Side-chain substitutions in a minibinder against a YCII-related protein

The target was a YCII-related domain-containing protein from Allomyces macrogynus. All structures and binding outcomes here are computed predictions, with no affinity measurements behind them.

Target sequence: MFALRTPMIRAAASARAATTAPAASRGLHFLVTLNDFTDKDALARRMATRPSHLVHATELQQKGILMSGGAILDAPSDSGTMVGSYMMYKAESLEHVHELLKDDPYVQGRVWDYENATITPVRIARLGDAVLEATPKKE

Starting minibinder, 65 residues: MERLRGFSREEREGLIRFALDEARDYERRQLANARGGESRREALDEIRPVGEAVEEFARQLRALD

In silico complex, binder last:
Amino acid sequence: MFALRTPMIRAAASARAATTAPAASRGLHFLVTLNDFTDKDALARRMATRPSHLVHATELQQKGILMSGGAILDAPSDSGTMVGSYMMYKAESLEHVHELLKDDPYVQGRVWDYENATITPVRIARLGDAVLEATPKKE
Amino acid sequence: MERLRGFSREEREGLIRFALDEARDYERRQLANARGGESRREALDEIRPVGEAVEEFARQLRALD
């Protein structure tokens, strides 16, 4: 049996200007990628849960915790289907990232296959505002 | 609804508009992918709970006025 899914035209994360939200004063940045579950009902669960997820994500953005986020598509086109998410968090530690993920409606609602999340520490480059920093960094 | 306490009326209406537009796009795409009778019925069954969830979300946000 074969099923095609039409992706959403616009990716999820509408970045709101968070000029009034207090930002976390310090923290590392983590890039998280998550696949959705792949059962036949997974996309419907995502779409039904999405309003709650967007409220949660907007709250985190206003607090300076969510730096960027969006849907991962199965094709590089407006017709790509949402099959996962990326989330760029500012957090104190890997443990803090796991706490943020467990509190997300997409984990609670079994949209994200959380056990297979990839969490990668990253450094964000601000190319419009700054010259790239020196290459050598300690671990 | 306490998690929404910090949102202005304009912010709440913007979130509602965004959610309704996304749900409409999802519904349109599911119906366009349906291949005929049984597939269309299945698509309508998948769409209905999404629409209900988004409408309930909108009602809850507007009730904060």

The binder lay with two helices and a loop against a mostly helical site. From the loop, Leu4 and Phe7 covered the area around target Val55. On the first helix, Phe18 met target Leu54, Glu22 paired with target Arg50, and Tyr26 rested on target Leu43 and Met47. On the second, Glu46 sat near target Asp41, while Val50, Ala53 and Phe57 ran along target Ala44, Met47, Ala48, Pro51 and Val55. This design served as the current lead until a variant outranked it.

Round 1. The substitution p.Arg29Gln replaced a first-helix arginine that grazed target Asp78 and Ser79. Predicted binding came out weaker than for the current lead. The variant could not be placed reliably, and such faint original contacts did not explain the loss.

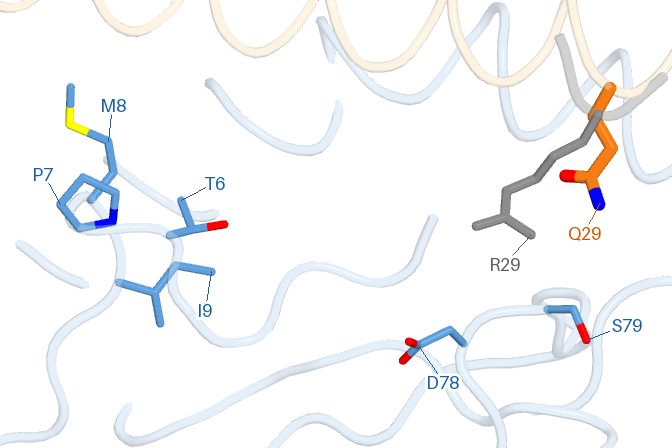
Binder p.Arg29Gln near target Asp78 and Ser79, with the old side chain gray, the new one orange and target residues blue. Throughout, dashed lines are the polar contacts of just the one model drawn; a bond that most other predictions lack is treated as absent in the text.

Round 2. Here p.Leu4Tyr changed the leucine on target Val55, and p.Glu22Gln neutralized the partner of target Arg50. The variant's computed affinity fell behind the current lead's. Its placement was uncertain; a lost salt bridge was a plausible cause, though the tyrosine may have contributed.

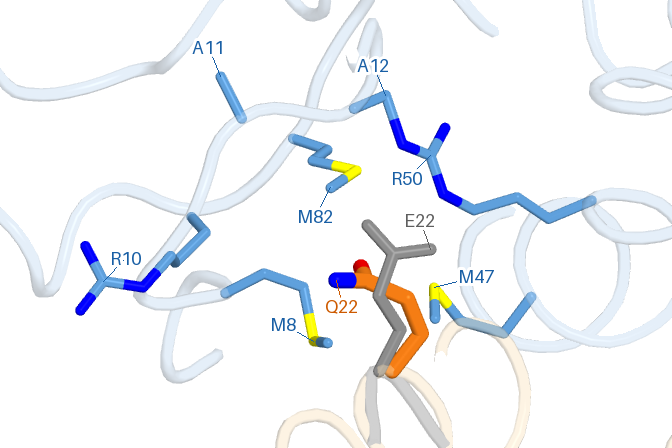
Binder p.Glu22Gln, laid onto the earlier pose, near target Met47 and Arg50.

Round 3. With p.Arg29Tyr, an aromatic ring replaced the arginine skimming target Asp78 and Ser79. The modeled complex was destabilized. No dependable structure emerged to show why.

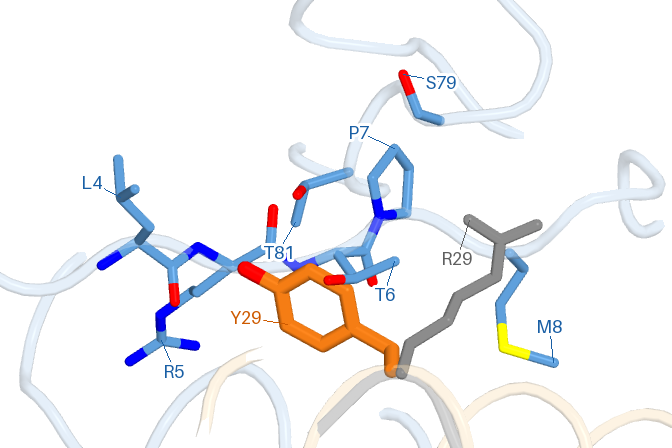
Binder p.Arg29Tyr, laid onto the earlier pose, near target Ser79 and Thr81.

Round 4. The pair p.Glu11Met and p.Glu22Leu removed first-helix acids, the former brushing target Gln62 and the latter bridging to target Arg50. This left the predicted hold looser. The new contacts were unresolved, but leucine cannot pair with a charge, which may have mattered.

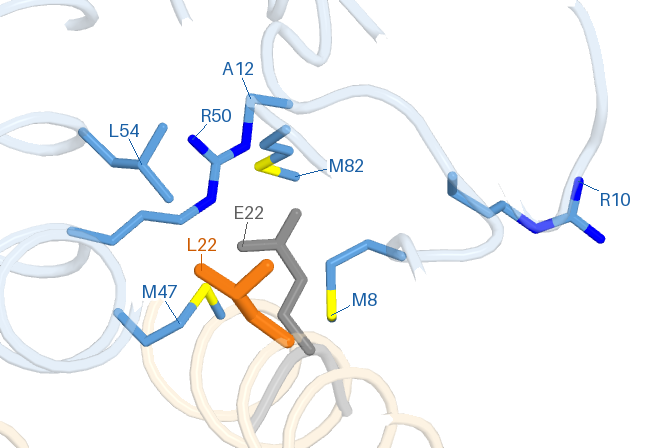
Binder p.Glu22Leu, laid onto the earlier pose, near target Met47, Arg50 and Leu54.

Round 5. Next, p.Phe18Ala removed the ring on target Leu54, while p.Val50Met lengthened the side chain against target Ala44, Met47 and Ala48. Predicted binding came out weaker, with no trustworthy arrangement. Either a cavity at binder position 18 or crowding at 50 could have been responsible.

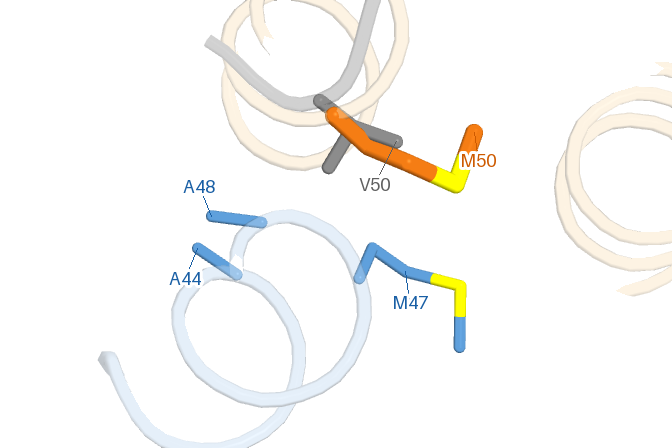
Binder p.Val50Met beside target Ala44, Met47 and Ala48.

Round 6. The substitution p.Glu46Gln turned the acid near target Asp41 into an amide. Computed affinity came out ahead, and the variant became the current lead. Gln46 hydrogen-bonded to target Asp41 and the backbone of target Lys40. Glutamine is about the size of glutamate but is neutral and donates hydrogen bonds, so it probably replaced repulsion with attraction.

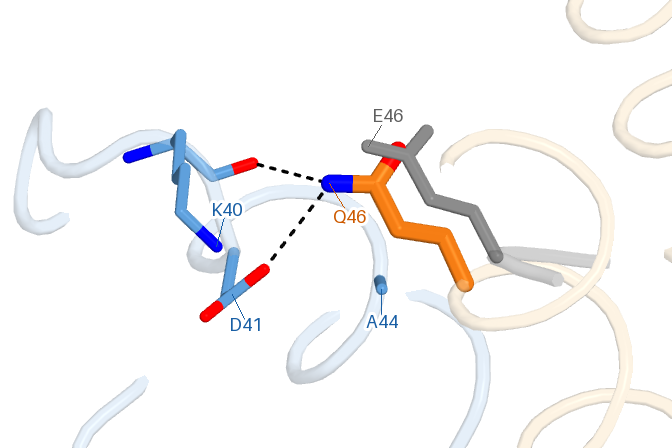
Binder p.Glu46Gln beside target Lys40, Asp41 and Ala44.

Round 7. In the loop, p.Arg3Gln replaced an arginine lying on target Val55 and Glu59, while p.Asp21Glu changed a first-helix residue without lasting target contact. The modeled complex was destabilized. Gln3 kept only target Glu59 and Glu21 remained unengaged, suggesting that reduced loop packing was the cost.

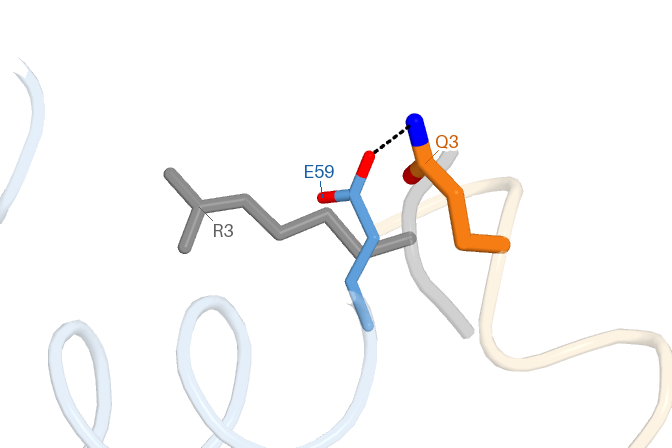
Binder p.Arg3Gln near target Glu59, with the old binder laid onto the new pose.

Round 8. Here p.Tyr26Phe took the hydroxyl off the ring on target Leu43 and Met47, and p.Pro49Met replaced a second-helix proline that scarcely reached target Ala48. The predicted hold tightened, and both were carried forward. Phe26 kept those contacts, and it, Met49 and Gln46 all now touched target Ala44. Added nonpolar packing or removal of a helix-straining proline could explain the gain; the substitutions were not tested apart.

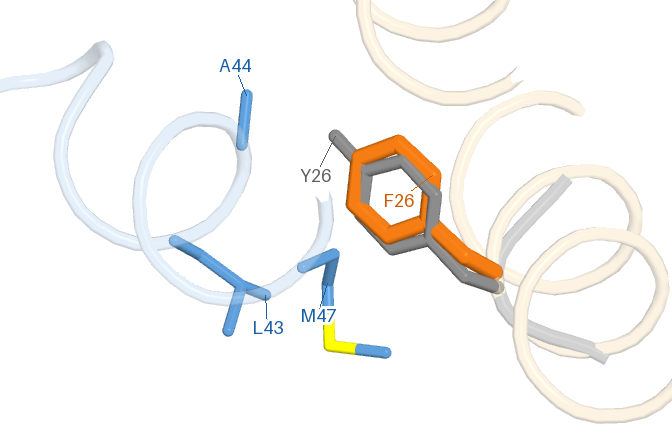
Binder p.Tyr26Phe beside target Leu43, Ala44 and Met47.

Round 9. The substitution p.Phe7Leu shrank a loop residue then resting on target Thr58, while p.Gln46Met removed the amide bonded to target Lys40 and Asp41. Predicted binding came out far weaker. No reliable pose was found, but methionine's inability to donate those hydrogen bonds was a likely factor.

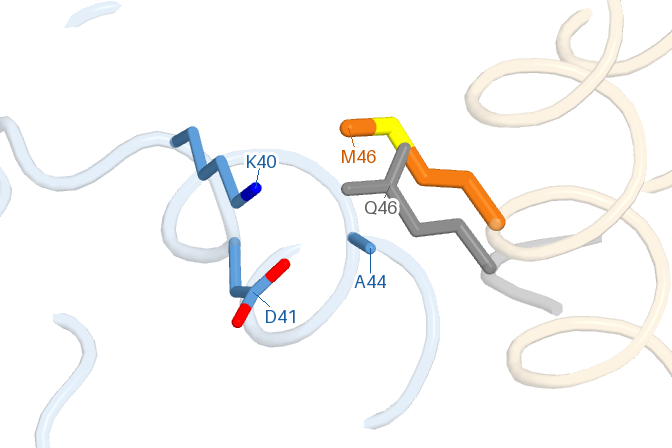
Binder p.Gln46Met beside target Lys40, Asp41 and Ala44.

Round 10. Made alone, p.Glu22Gln altered the glutamate that lay against target Met47 and formed a salt bridge with target Arg50. Computed affinity fell far behind, and the binder's placement became uncertain. Because size hardly changed, the negative charge was probably what this position needed.

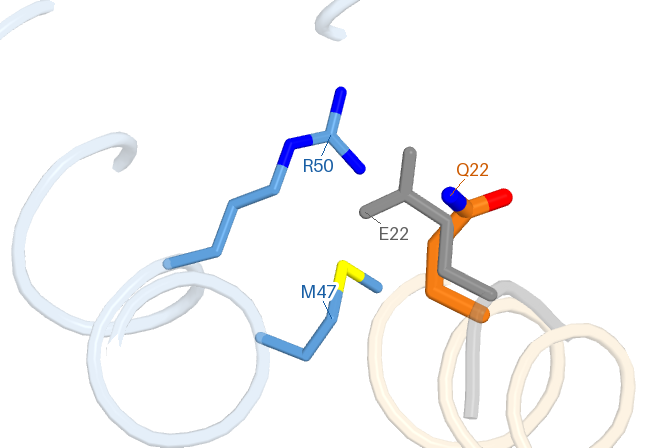
Binder p.Glu22Gln beside target Met47 and Arg50.

Round 11. With p.Met49Lys, a positive side chain replaced the methionine on target Ala44. The modeled complex was strongly destabilized. Lys49 found no steady partner, so it apparently gave up nonpolar packing for nothing in return.

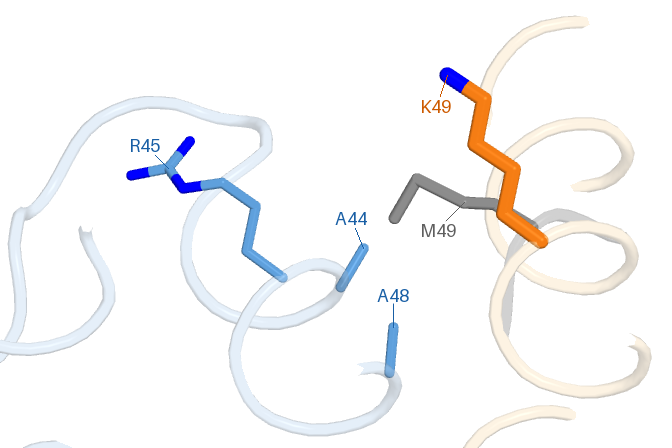
Binder p.Met49Lys near target Ala44, Arg45 and Ala48.

Round 12. The substitution p.Met1Leu changed the unengaged first residue, and p.Val50Tyr enlarged the valine against target Ala44, Met47 and Ala48. They left the predicted hold much looser. The geometry was unresolved, though tyrosine may have been too bulky to fit against the target helix.

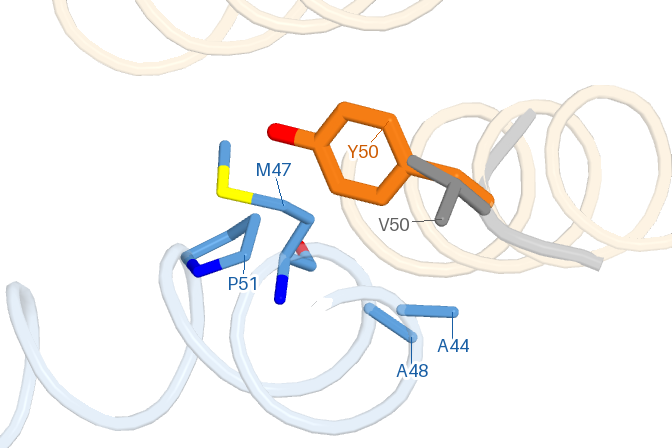
Binder p.Val50Tyr, laid onto the earlier pose, near target Ala44, Met47, Ala48 and Pro51.

Round 13. Next, p.Leu4Phe enlarged the loop leucine on target Val55. Predicted binding came out about equal, so the current lead stayed. In a shifted pose, Phe4 also reached target Ser52, Arg3 met target His56, and binder Asn33 hydrogen-bonded to target Ser79. Packing lost elsewhere, on target Thr58, Pro51 and Ala44, may have offset these gains.

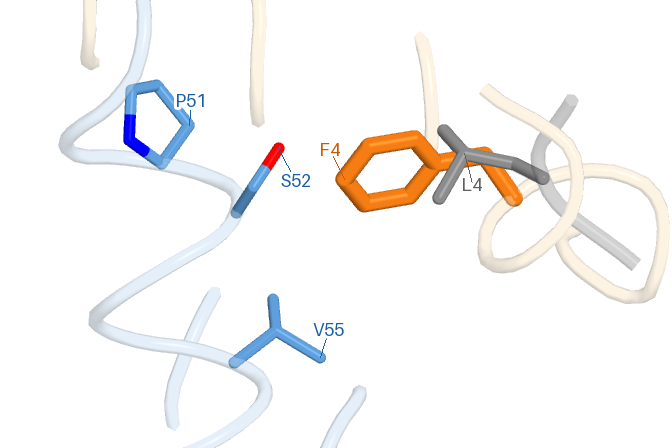
Binder p.Leu4Phe near target Ser52 and Val55, with the old binder laid onto the new pose.

Round 14. The substitution p.Arg29Tyr recurred, now replacing an arginine hydrogen-bonded to the backbone of target Ser79. Computed affinity came out behind. Tyr29 leaned on target Leu43 instead. Taken with rounds 1 and 3, this suggested that the target loop suited arginine's reach and charge.

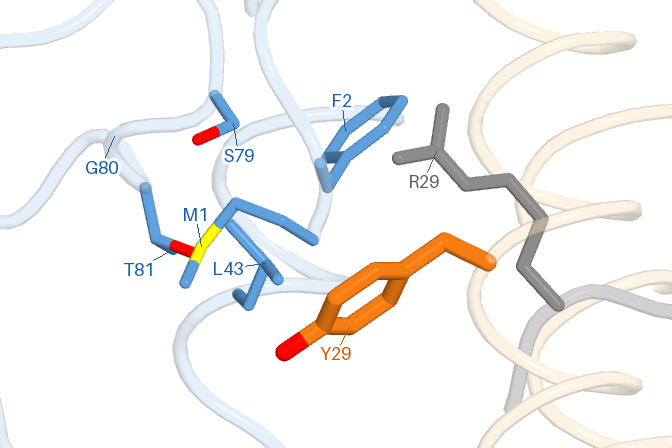
Binder p.Arg29Tyr near target Leu43 and Ser79.

Round 15. Here p.Phe7Lys replaced the ring on target Thr58, and p.Glu22Phe replaced the acid against target Met47 and Arg50. The modeled complex was greatly destabilized, and no pose could be trusted. The result fitted a need for the salt bridge, although the lysine's share was unknown.

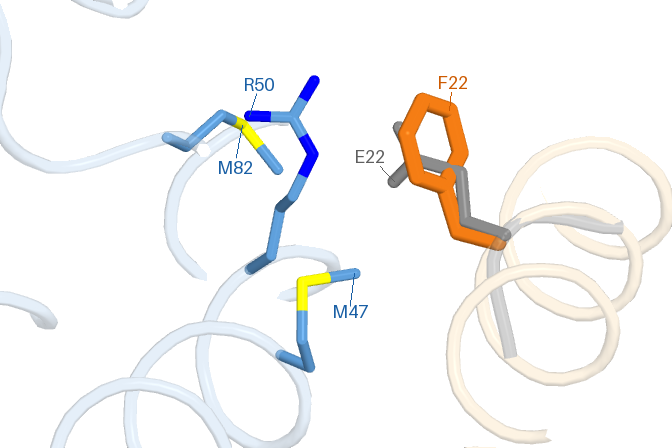
Binder p.Glu22Phe, laid onto the earlier pose, near target Met47, Arg50 and Met82.

Round 16. The pair p.Phe7Leu and p.Met49Arg changed the residues on target Thr58 and Ala44, respectively. The predicted hold became far tighter, making this variant the current lead. Leu7 had no lasting contact, while Arg49 lay along target Lys40 and formed a salt bridge with target Asp41. Arginine's longer reach and broad charged tip may have allowed a pairing that lysine missed. The pose also shifted: binder Arg3, Leu4 and Leu15 gained contacts with target His56, Ser52 and Val55, respectively, while binder Ala19 and Phe26 lost some packing. Neither substitution could be credited alone.

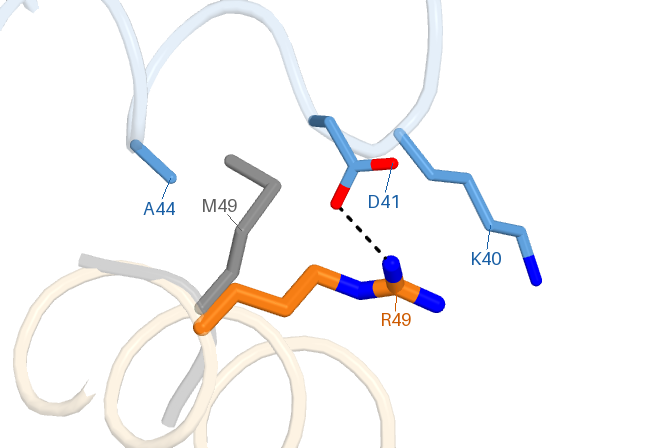
Binder p.Met49Arg near target Lys40 and Asp41, with the old binder laid onto the new pose.

Round 17. The substitution p.Arg3Leu removed an arginine bonded to target His56 and Asp103, and p.Asn33Asp charged a first-helix amide bonded to target Ser79. Predicted binding came out far weaker. The binder shifted, with Leu3 touching target Glu59 and Asp33 disengaged. Neither new side chain can donate the former hydrogen bonds, so both may have contributed.

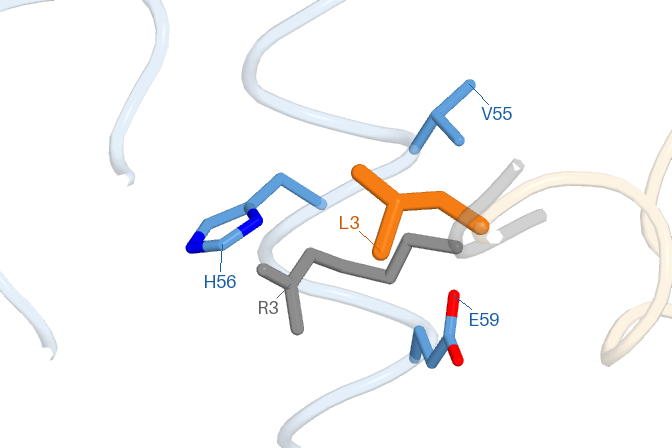
Binder p.Arg3Leu near target His56 and Glu59, with the old binder laid onto the new pose.

Round 18. With p.Arg49Glu, the residue engaging target Lys40 and Asp41 had its charge reversed. Computed affinity fell far behind. Glu49 made no stable contact, and in the altered pose binder Arg3 lost its bonds to target His56 and Asp103. The missing salt bridge, perhaps with repulsion from target Asp41, seemed to unsettle distant contacts too.

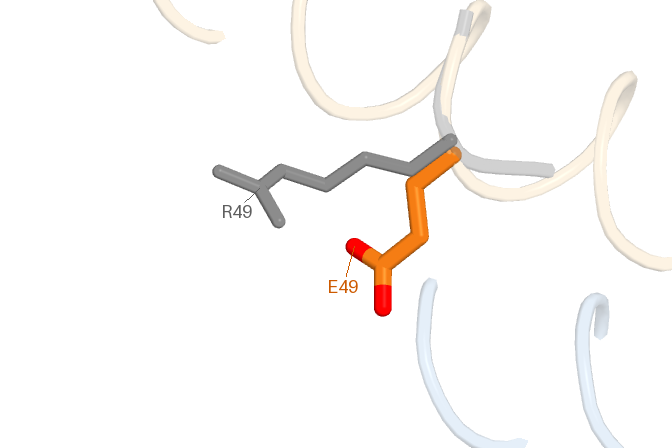
Binder p.Arg49Glu, with the old binder laid onto the new pose.

The best design was that of round 16, predicted to bind far better than the start. It carried p.Phe7Leu, p.Tyr26Phe, p.Glu46Gln and p.Pro49Arg.

Final sequence: MERLRGLSREEREGLIRFALDEARDFERRQLANARGGESRREALDQIRRVGEAVEEFARQLRALD

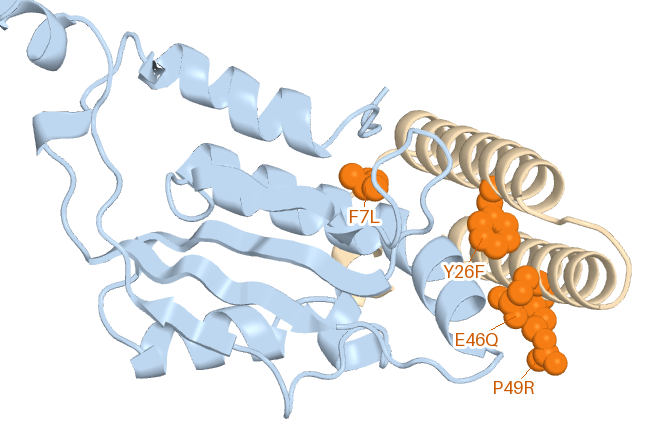
The whole final complex, with the target pale blue, the binder pale orange and side chains that differ from the start as orange spheres.

For this target, the predictions favored a nonpolar center bordered by matched polar groups. In the center, binder Phe18, Phe26, Val50, Ala53, Val54 and Phe57 covered target Leu43, Ala44, Met47, Pro51 and Leu54. Binder position 4 accepted leucine or phenylalanine against target Val55, and position 7 did not need a ring. Variants enlarging Val50 or trimming Phe18 ranked lower, though always with a second substitution present.

Around the border, the predictions favored glutamate at binder position 22 for target Arg50, with a neutral amide at 46 and arginine at 49 for target Lys40 and Asp41. They also favored Arg29 by target Ser79 and, on evidence from paired substitutions only, Arg3 for target His56 and Asp103 and Asn33 for target Ser79. The clearest things to avoid were losing the charge at position 22, placing acids near target Asp41, and assuming that lysine could stand in for arginine at 49.